Mutating a nanobody against a DUF5655 domain-containing protein

The target, a DUF5655 domain-containing protein from the Terrabacteria group, possibly a single domain of it: MSNTNKMIGHFEDKPATQLFYEQVDDGVSHLPGGKKEVHAQASYAVKRKFLWMWAYEQTADGTLYLTVLLDEKWNHPQLHSITQVSANRWNHHVVIKDLESAQSEWLKELLQKGYLFAKK

The starting binder, a nanobody of 117 residues: QVQLQESGGGLVQAGGSLRLSCKASGITLSKFLMTWYRQAPGKERELVALITPDGITSTVDSVKGRFTISRDNVQNTVYLEMNNLKPEDTAVYYCNAYSGKERRRYWGQGTQVTVSS

The predicted pose of the binder on its target:
């Protein structure tokens, strides 16, 4: 049985996904104290991890998945979903399929909130 | 030797239209992510539109509904159709070809677009 759609944190074979990733990465990689690791996902941390980005190996080019961890539930209509992962921790799931979303002000706000949480 | 050659820029009145072309030699455009960028005086270069090898297109919000990117694989050329031009669209427009798999990125020399009021 080999139907697992593996998560990947690097996107050289998915040029649109790579470009979307670069838009988000450019917005967070300059933030003070931030650290990036790439395994099955590209993850970002300060004192703790707050952002994960990935694609699925077998999914067509042009989709980037990301999650931002906050210590609050932040409702926004553009979010794909919100999952509580512990008492004061919520994962905010986003699916990016176009430049408008990758460069959106609401995503920048979410990322900033994640960064501030990760600094605590 | 790889070359991306932009053309089709010029001076146009607000509300007018232009079509930019980016002709490639030394690479097959359909294998690359093709993008248009623009740079206004004193500003950083900004992304405008993209077309993937698979033909998926996307544009930034400021030009949505006014600009259309397309590709002609026979002519090995990418186009940017610009309609309802505004003075804010004044910039040098650059074509870019990117392949992450082959770690290759190429830039054109740019073509000036000037929109007068």
């Amino acid at each position: 049985m080999s139907n697992t759609n593996k998560m990947i944190g690097h996107f050289e074979d998915k040029p649109a996904t790579q470009l979307f990733y670069e838009q988000v990465d450019d917005g967070v990689s300059h933030l003070p104290g931030g650290k990036k690791e790439v395994h099955a996902q590209a993850s970002y941390a300060v004192k703790r991890k707050f952002l994960w980005m990935w694609a699925y190996e077998q999914t067509a080019d042009g989709t980037l998945y990301l999650t931002v961890l906050l210590d609050e539930k932040w409702n926004h209509p553009q979010l794909h979903s919100i999952t509580q992962v512990s008492a004061n921790r919520w994962n905010h799931h986003v699916v990016i399929k176009d430049l408008e979303s990758a460069q959106s002000e609401w995503l920048k706000e979410l990322l900033q909130k994640g960064y501030l949480f990760a600094k605590k | 030797q790889v070359q991306l050659q932009e053309s089709g820029g010029g001076l146009v009145q607000a509300g007018g239209s232009l079509r930019l072309s980016c002709k490639a030699s030394g690479i097959t455009l359909s294998k690359f992510l093709m993008t248009w960028y623009r740079q206004a005086p004193g500003k950083e270069r900004e992304l405008v539109a993209l077309i993937t090898p698979d033909g998926i297109t996307s544009t930034v919000d400021s030009v949505k509904g006014r600009f259309t990117i397309s590709r002609d694989n026979v002519q090995n050329t990418v186009y940017l159709e610009m309609n309802n031009l505004k003075p804010e669209d004044t910039a040098v427009y650059y074509c870019n070809a990117y392949s992450g798999k082959e770690r290759r990125r190429y830039w054109g020399q740019g073509t000036q677009v000037t929109v007068s009021s």

Both chains are numbered sequentially, not by an antibody scheme. The site on the target comprised a helical stretch bearing Pro15, Ala16, Gln18, Leu19, Phe20, Glu22 and Gln23, another bearing Leu99, Glu100 and Gln103, and the loop residues Asp13, Asp61 and Asp98. The nanobody approached it with its CDR loops and part of its framework. Every structure and outcome here was computed, and none was measured in an assay. Each variant was made from the best design so far, the incumbent, and compared with it.

The run began with L33F, in the binder's CDR1, where Leu33 rested against the target's Pro15 and Leu19. The variant was predicted to come out far behind the incumbent. It could not be placed on the target with confidence, so there were no new contacts to read. Phenylalanine keeps the hydrophobic character but adds a rigid ring, which may not have fitted against the helix.

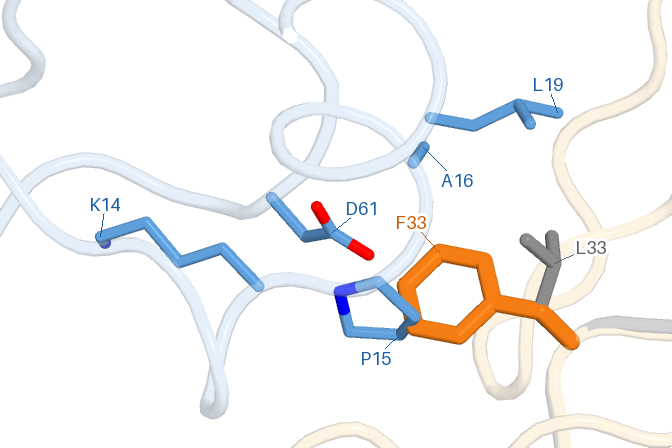
L33F laid onto the earlier design's pose near the target's Pro15, Ala16 and Leu19, with the old side chain gray, the new one orange and target residues blue. Dashes in these pictures mark polar contacts in a single prediction; a bond that most other predictions lack is treated as absent in the text.

L50W put tryptophan in CDR2, where the binder's Leu50 lay against the target's Phe20 and Leu99. Predicted binding fell steeply, and no reliable pose emerged. Leucine bridged the two helical stretches here, and I suspect the indole was too large for the space between them.

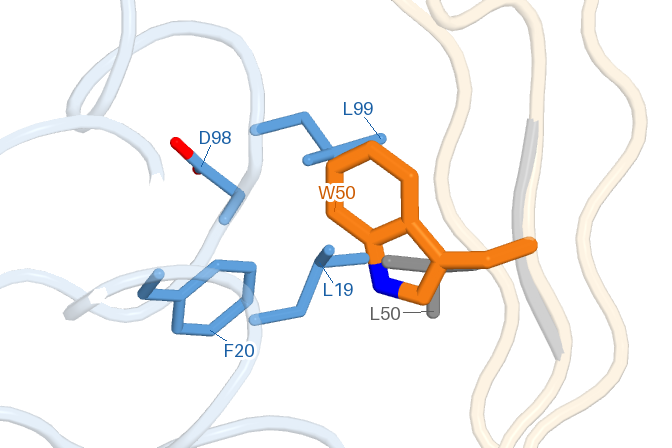
L50W laid onto the earlier design's pose, with the target's Leu19, Phe20 and Leu99.

G100R gave a side chain to the binder's Gly100, a CDR3 residue that only grazed the target's Glu12. In the prediction this was a large setback, and the binding mode was left uncertain. Arginine might seem suited to an acidic neighbor, but glycine takes little room and permits backbone angles that other residues resist. Either property could have mattered.

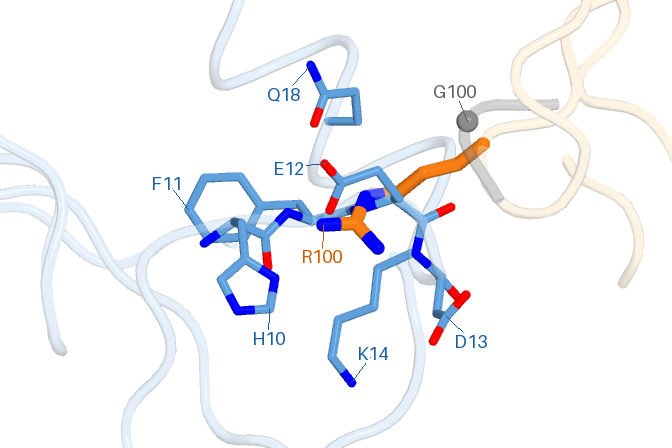
G100R laid onto the earlier design's pose, with the target's Glu12, Asp13 and Lys14.

I56L changed only the branching of a CDR2 side chain, the binder's Ile56, which brushed the target's Asp61. This variant was expected to finish ahead, and it became the incumbent. Leu56 made just glancing contact with the target's Ala16 and Gly62, too little to explain the gain.

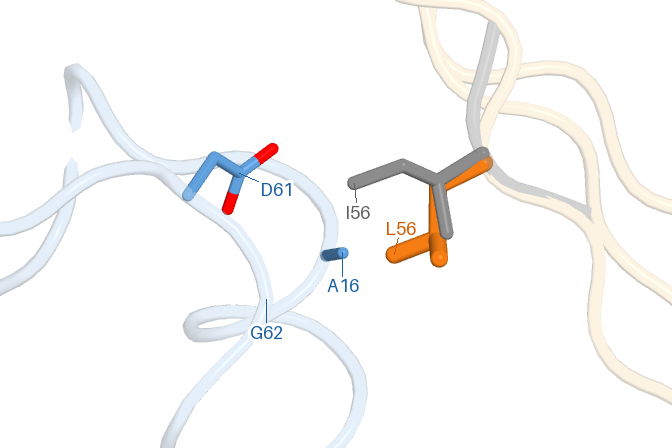
I56L beside the target's Ala16, Asp61 and Gly62.

R105I replaced the binder's Arg105, in CDR3, which formed a salt bridge with the target's Glu22. Computed binding went down, and the mutation was dropped. Ile105 found no lasting partner, and although the binder's Lys101 gained contact with the target's Asp13, that apparently did not make up for the lost ion pair. A short hydrocarbon has little to offer a carboxylate.

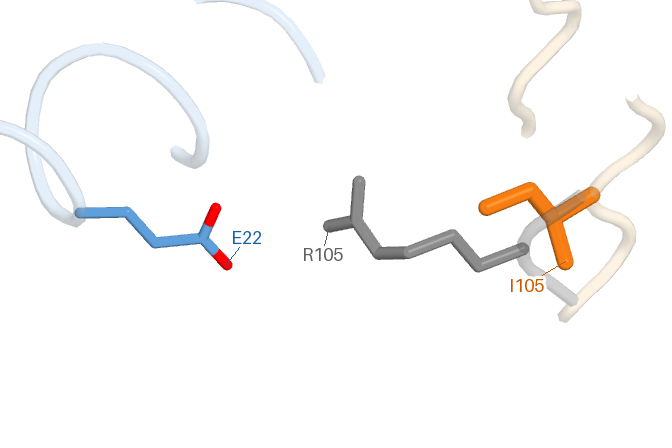
R105I and the target's Glu22.

Y98F removed the hydroxyl from the binder's Tyr98, a CDR3 residue leaning on the target's Gln18. The predicted effect was neutral, and the incumbent stayed. Phe98 leaned on Gln18 in the same way, suggesting that the hydroxyl had contributed little.

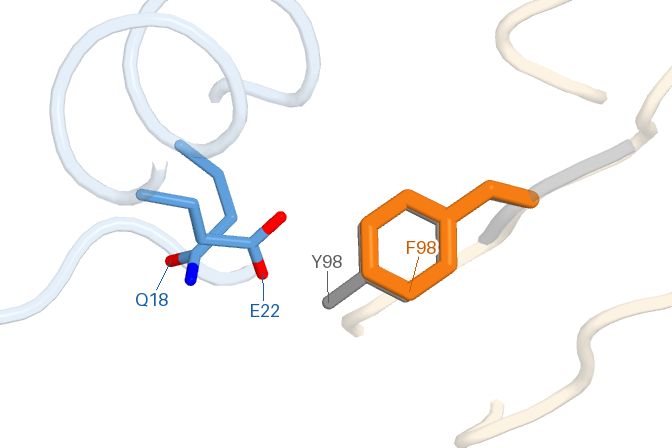
Y98F with the target's Gln18 and Glu22.

L33V shortened the binder's Leu33, the side chain that met the target's Pro15 and Leu19. The calculation put it well behind the incumbent, with no trustworthy pose. Valine branches closer to the backbone and may have fallen short of the helix. Since a larger and a smaller hydrophobe had both fared badly, the position seemed to need leucine's particular shape.

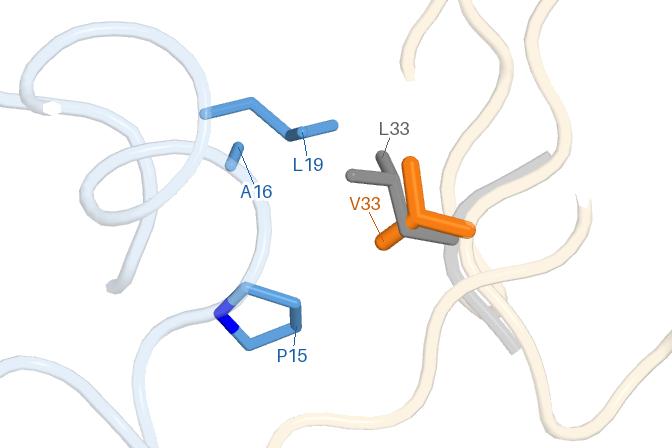
L33V with the target's Pro15, Ala16 and Leu19.

P53R exchanged the binder's Pro53, in CDR2 and by then only in light contact with the target's Pro15, for arginine. Predicted binding rose, and the mutation joined I56L in the incumbent. Arg53 lay against Pro15 and donated a hydrogen bond to the backbone of the target's Asp13. Other contacts appeared too, between the binder's Leu33 and the target's Ala16, its Tyr98 and the target's Pro15, and its Lys101 and the target's Asp13. The long side chain probably helped by covering the proline ring while reaching a polar partner beyond it.

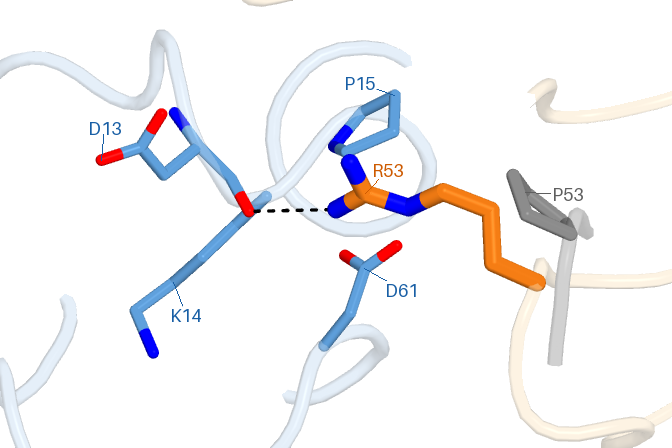
P53R with the target's Asp13, Pro15 and Asp61.

S58L altered the binder's Ser58, in CDR2, which sat against the target's Asp98 and Leu99 and hydrogen-bonded to the Leu99 backbone. The modelled result was a severe setback, and the complex had no dependable arrangement. More hydrophobic surface beside a leucine can be useful, but here it meant surrendering the hydroxyl and probably crowding the target's main chain.

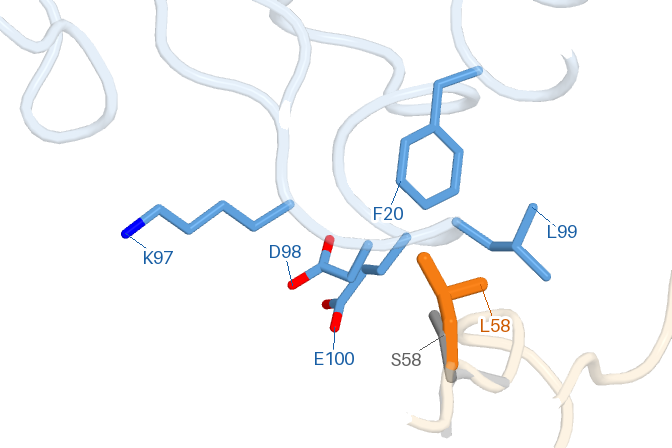
S58L laid onto the earlier design's pose, with the target's Asp98, Leu99 and Glu100.

Y98R put a positive charge in place of the binder's Tyr98, whose ring now rested on the target's Pro15. The variant was predicted to come out far ahead and took over as the incumbent, carrying P53R/I56L/Y98R. Arg98 ran along the target's Pro15 and Leu19 and formed a salt bridge with Glu22. The bridge from the binder's Arg105 to Glu22, which had lapsed, also returned. Arginine seemed to match this face of the helix along its whole length, with its aliphatic stem on the nonpolar residues and its guanidinium at the acid.

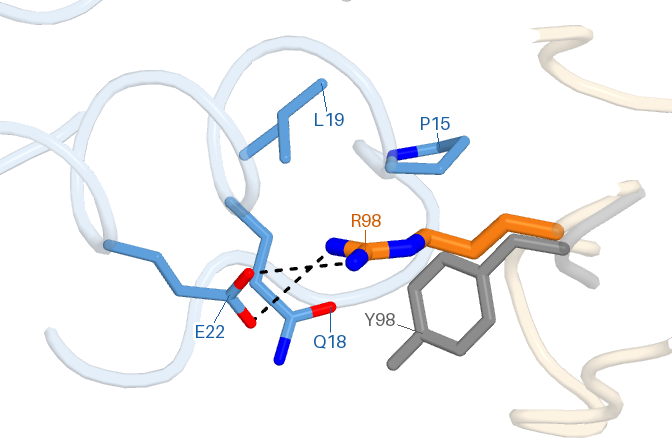
Y98R with the target's Pro15, Leu19 and Glu22.

R98F placed an aromatic ring where the binder's Arg98 touched the target's Pro15 and Leu19 and paired with Glu22. Predicted binding declined, so arginine stayed. Phe98 contacted the target's Pro15 and Gln18, but neither Leu19 nor Glu22. This agreed with the earlier likeness of phenylalanine and tyrosine: both rings could lie on the helix, but neither could supply the charge.

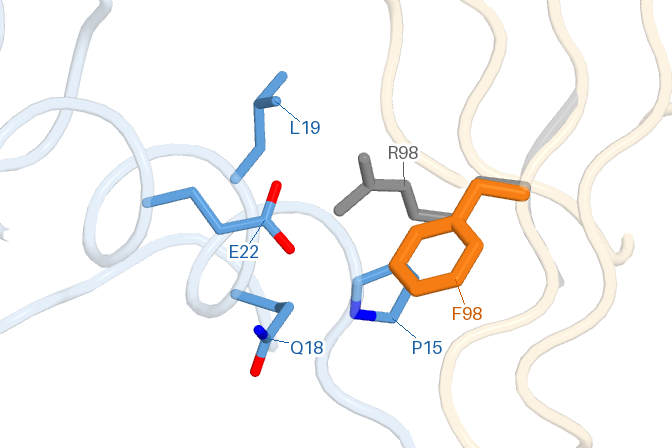
R98F with the target's Pro15, Gln18, Leu19 and Glu22.

R53P restored the original proline. In the incumbent, the binder's Arg53 had by now added salt bridges with the target's Asp13 and Asp61 to its backbone hydrogen bond and its contact with Pro15. The reversion was a predicted setback and was not kept. Pro53 held no persistent contact with the target, which supported the view that Arg53 still contributed after Arg98 had arrived.

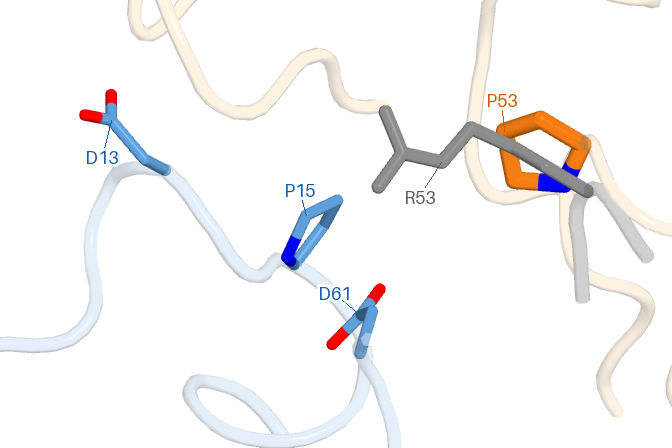
R53P with the target's Asp13, Pro15 and Asp61.

T59A trimmed the binder's Thr59, a CDR2 residue at the fringe of the target's Leu99 and Glu100. It was expected to finish level with the incumbent, which was retained. Ala59 skimmed the same residues, so the threonine side chain was probably doing little at the interface.

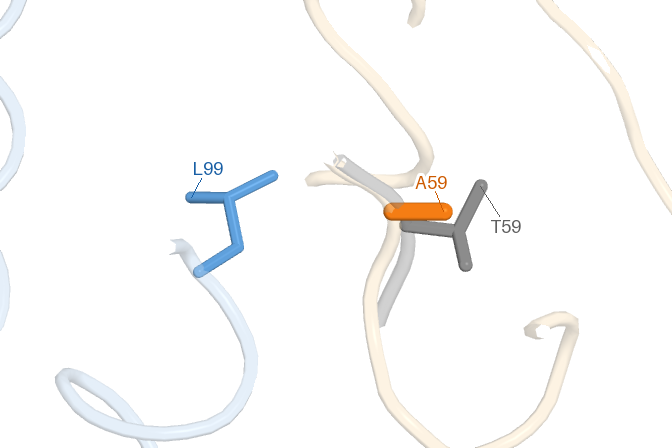
T59A beside the target's Leu99.

S58R introduced arginine at the binder's Ser58, which nestled against the target's Asp98 and Leu99 and bonded to the latter's backbone. Computed binding dropped sharply, and no convincing pose was found. Asp98 and Glu100 of the target offered negative charge nearby, but as with leucine, the likely problem was too much side chain where a small hydroxyl had fitted.

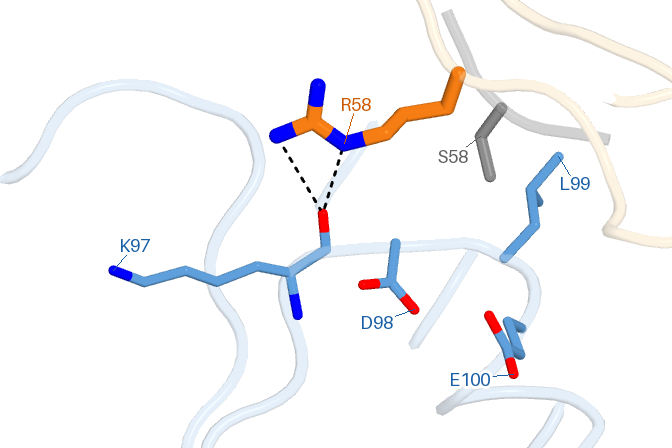
S58R with the target's Asp98, Leu99 and Glu100.

K101G removed the side chain of the binder's Lys101, in CDR3, which lay against the target's Asp13. The prediction amounted to a setback, and lysine was kept. Gly101 made no sustained contact. The lysine had not formed a defined salt bridge, so the cost may have come from lost surface contact, weaker general attraction to the acidic loop, or a floppier CDR3.

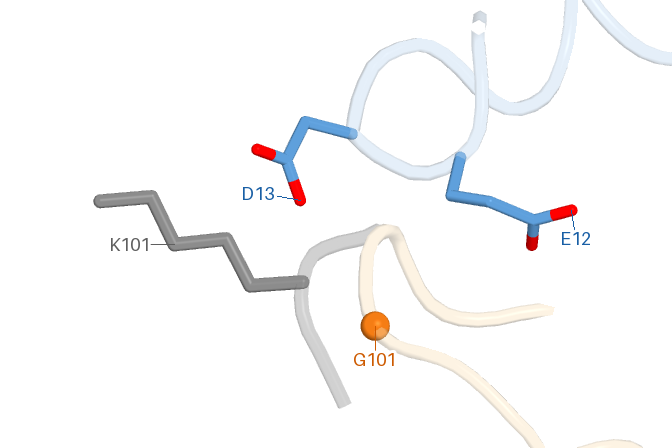
K101G with the target's Glu12 and Asp13.

L50Y substituted tyrosine for the binder's Leu50, between the target's Phe20 and Leu99. This variant was predicted to trail the incumbent by a wide margin. Tyr50 kept those partners and added the target's Leu19, and the binder's Leu47 reached the target's Leu99. However, the binder's Leu33 lost its contact with Leu19, and its Arg53 and Ser58 lost their hydrogen bonds to the target backbone. The ring seemed to make room for itself by shifting the rest of the interface, consistent with the tryptophan result. Extra contact at the mutated residue was a poor guide to the whole.

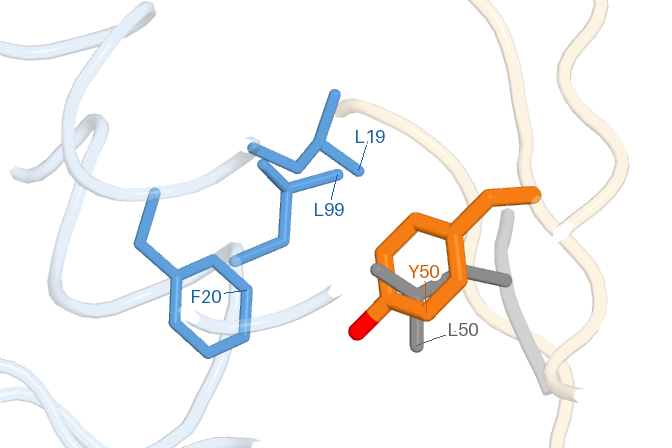
L50Y with the target's Leu19, Phe20 and Leu99.

R103K swapped one basic residue for another at the binder's Arg103, a CDR3 position with no regular target partner. Predicted binding was essentially flat, and the incumbent stood. Lys103 was equally unengaged. Since the charge was conserved, this said nothing about whether charge mattered there.

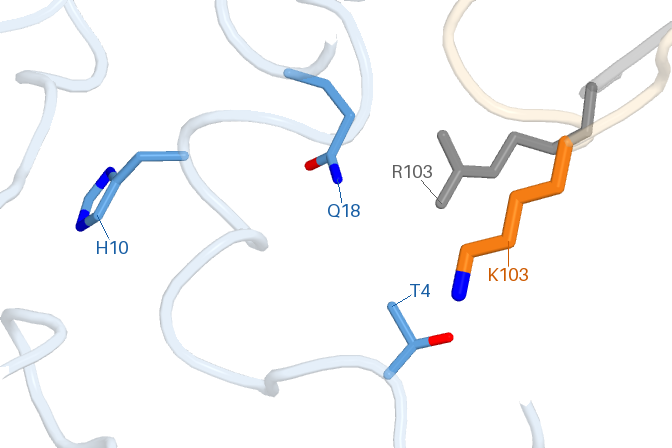
R103K with the target's Thr4, His10 and Gln18.

S58V put a small branched hydrophobe at the binder's Ser58, the hydrogen-bond partner of the target's Leu99 backbone and a neighbor of its Asp98. The computed outcome was a major setback, without a credible pose. Even this modest enlargement was not tolerated. Valine, leucine and arginine all add bulk and remove the hydroxyl, so the two explanations could not be separated.

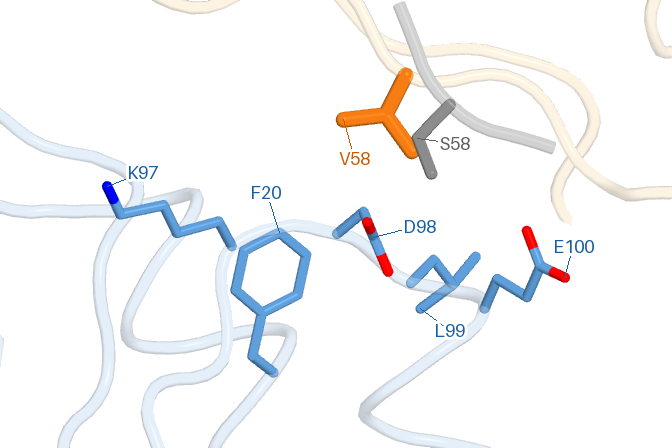
S58V with the target's Phe20, Asp98 and Leu99.

G100R was tried again in the newer background, where the binder's Gly100 lightly touched the target's Asp13 and Pro15. It was predicted to land far behind the incumbent. This time there was a pose to inspect. Arg100 lay on the target's Asp13, while the binder's Arg53 lost its hydrogen bond and salt bridge to that residue and its contact with Pro15. The binder's Glu102 also came near the like-charged Glu22 of the target. Competition with Arg53 could not be the whole story, because the mutation had also fared badly when that residue was proline. More likely, CDR3 could not accommodate an arginine here without disturbing the fit.

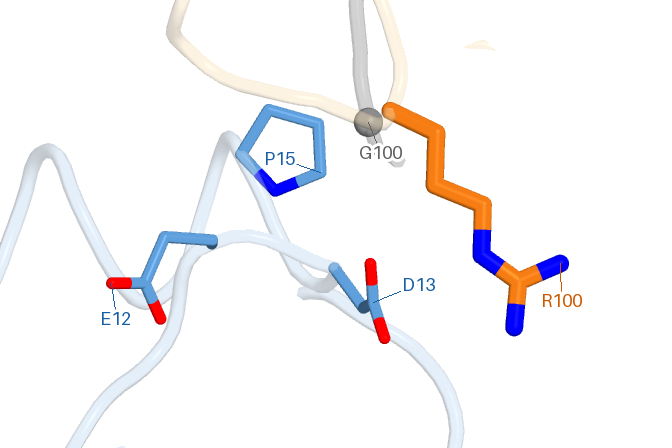
G100R with the target's Glu12, Asp13 and Pro15.

The best design overall carried P53R/I56L/Y98R. It was predicted to bind far better than the starting nanobody, and its interface was modelled with confidence.

Its sequence: QVQLQESGGGLVQAGGSLRLSCKASGITLSKFLMTWYRQAPGKERELVALITRDGLTSTVDSVKGRFTISRDNVQNTVYLEMNNLKPEDTAVYYCNARSGKERRRYWGQGTQVTVSS

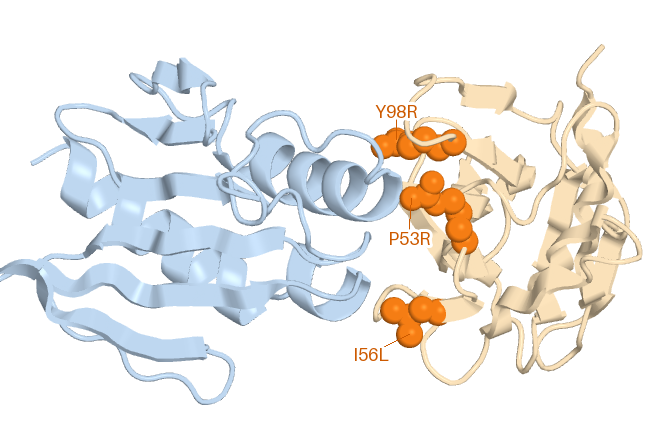
The final complex, with the target pale blue, the binder pale orange and the side chains that differ from the start shown as orange spheres.

The predictions favored a closely fitted nonpolar center. The binder's Leu33 covered the target's Pro15, Ala16 and Leu19, and its Leu50 covered Phe20 and Leu99. Leucine beat every alternative tried at those positions. The binder's Ser58, small and able to hydrogen-bond to the target's Leu99 backbone, likewise outdid its replacements. In the framework, Leu47 met the target's Leu19 and Gln23, Val60 met Leu99, and Lys64 paired with Glu100, although the binder's own Asp61 sat close to that same acid. None of these framework positions was varied.

Around that center, the predictions favored long, basic side chains that could reach the target's acids: the binder's Arg53 for Asp13 and Asp61, its Arg98 and Arg105 for Glu22, and its Lys101 against Asp13. Leucine was preferred to isoleucine at binder position 56 for no evident reason, while positions 59 and 103 were indifferent to the mild changes tried. The changes to avoid in the binder were aromatic rings at 33 and 50, a shorter valine at 33, bulkier replacements for Ser58, arginine in place of Gly100, and removal of the basic side chains that engaged the target. Positive charge appeared to help only where the side chain could fit without displacing its neighbors.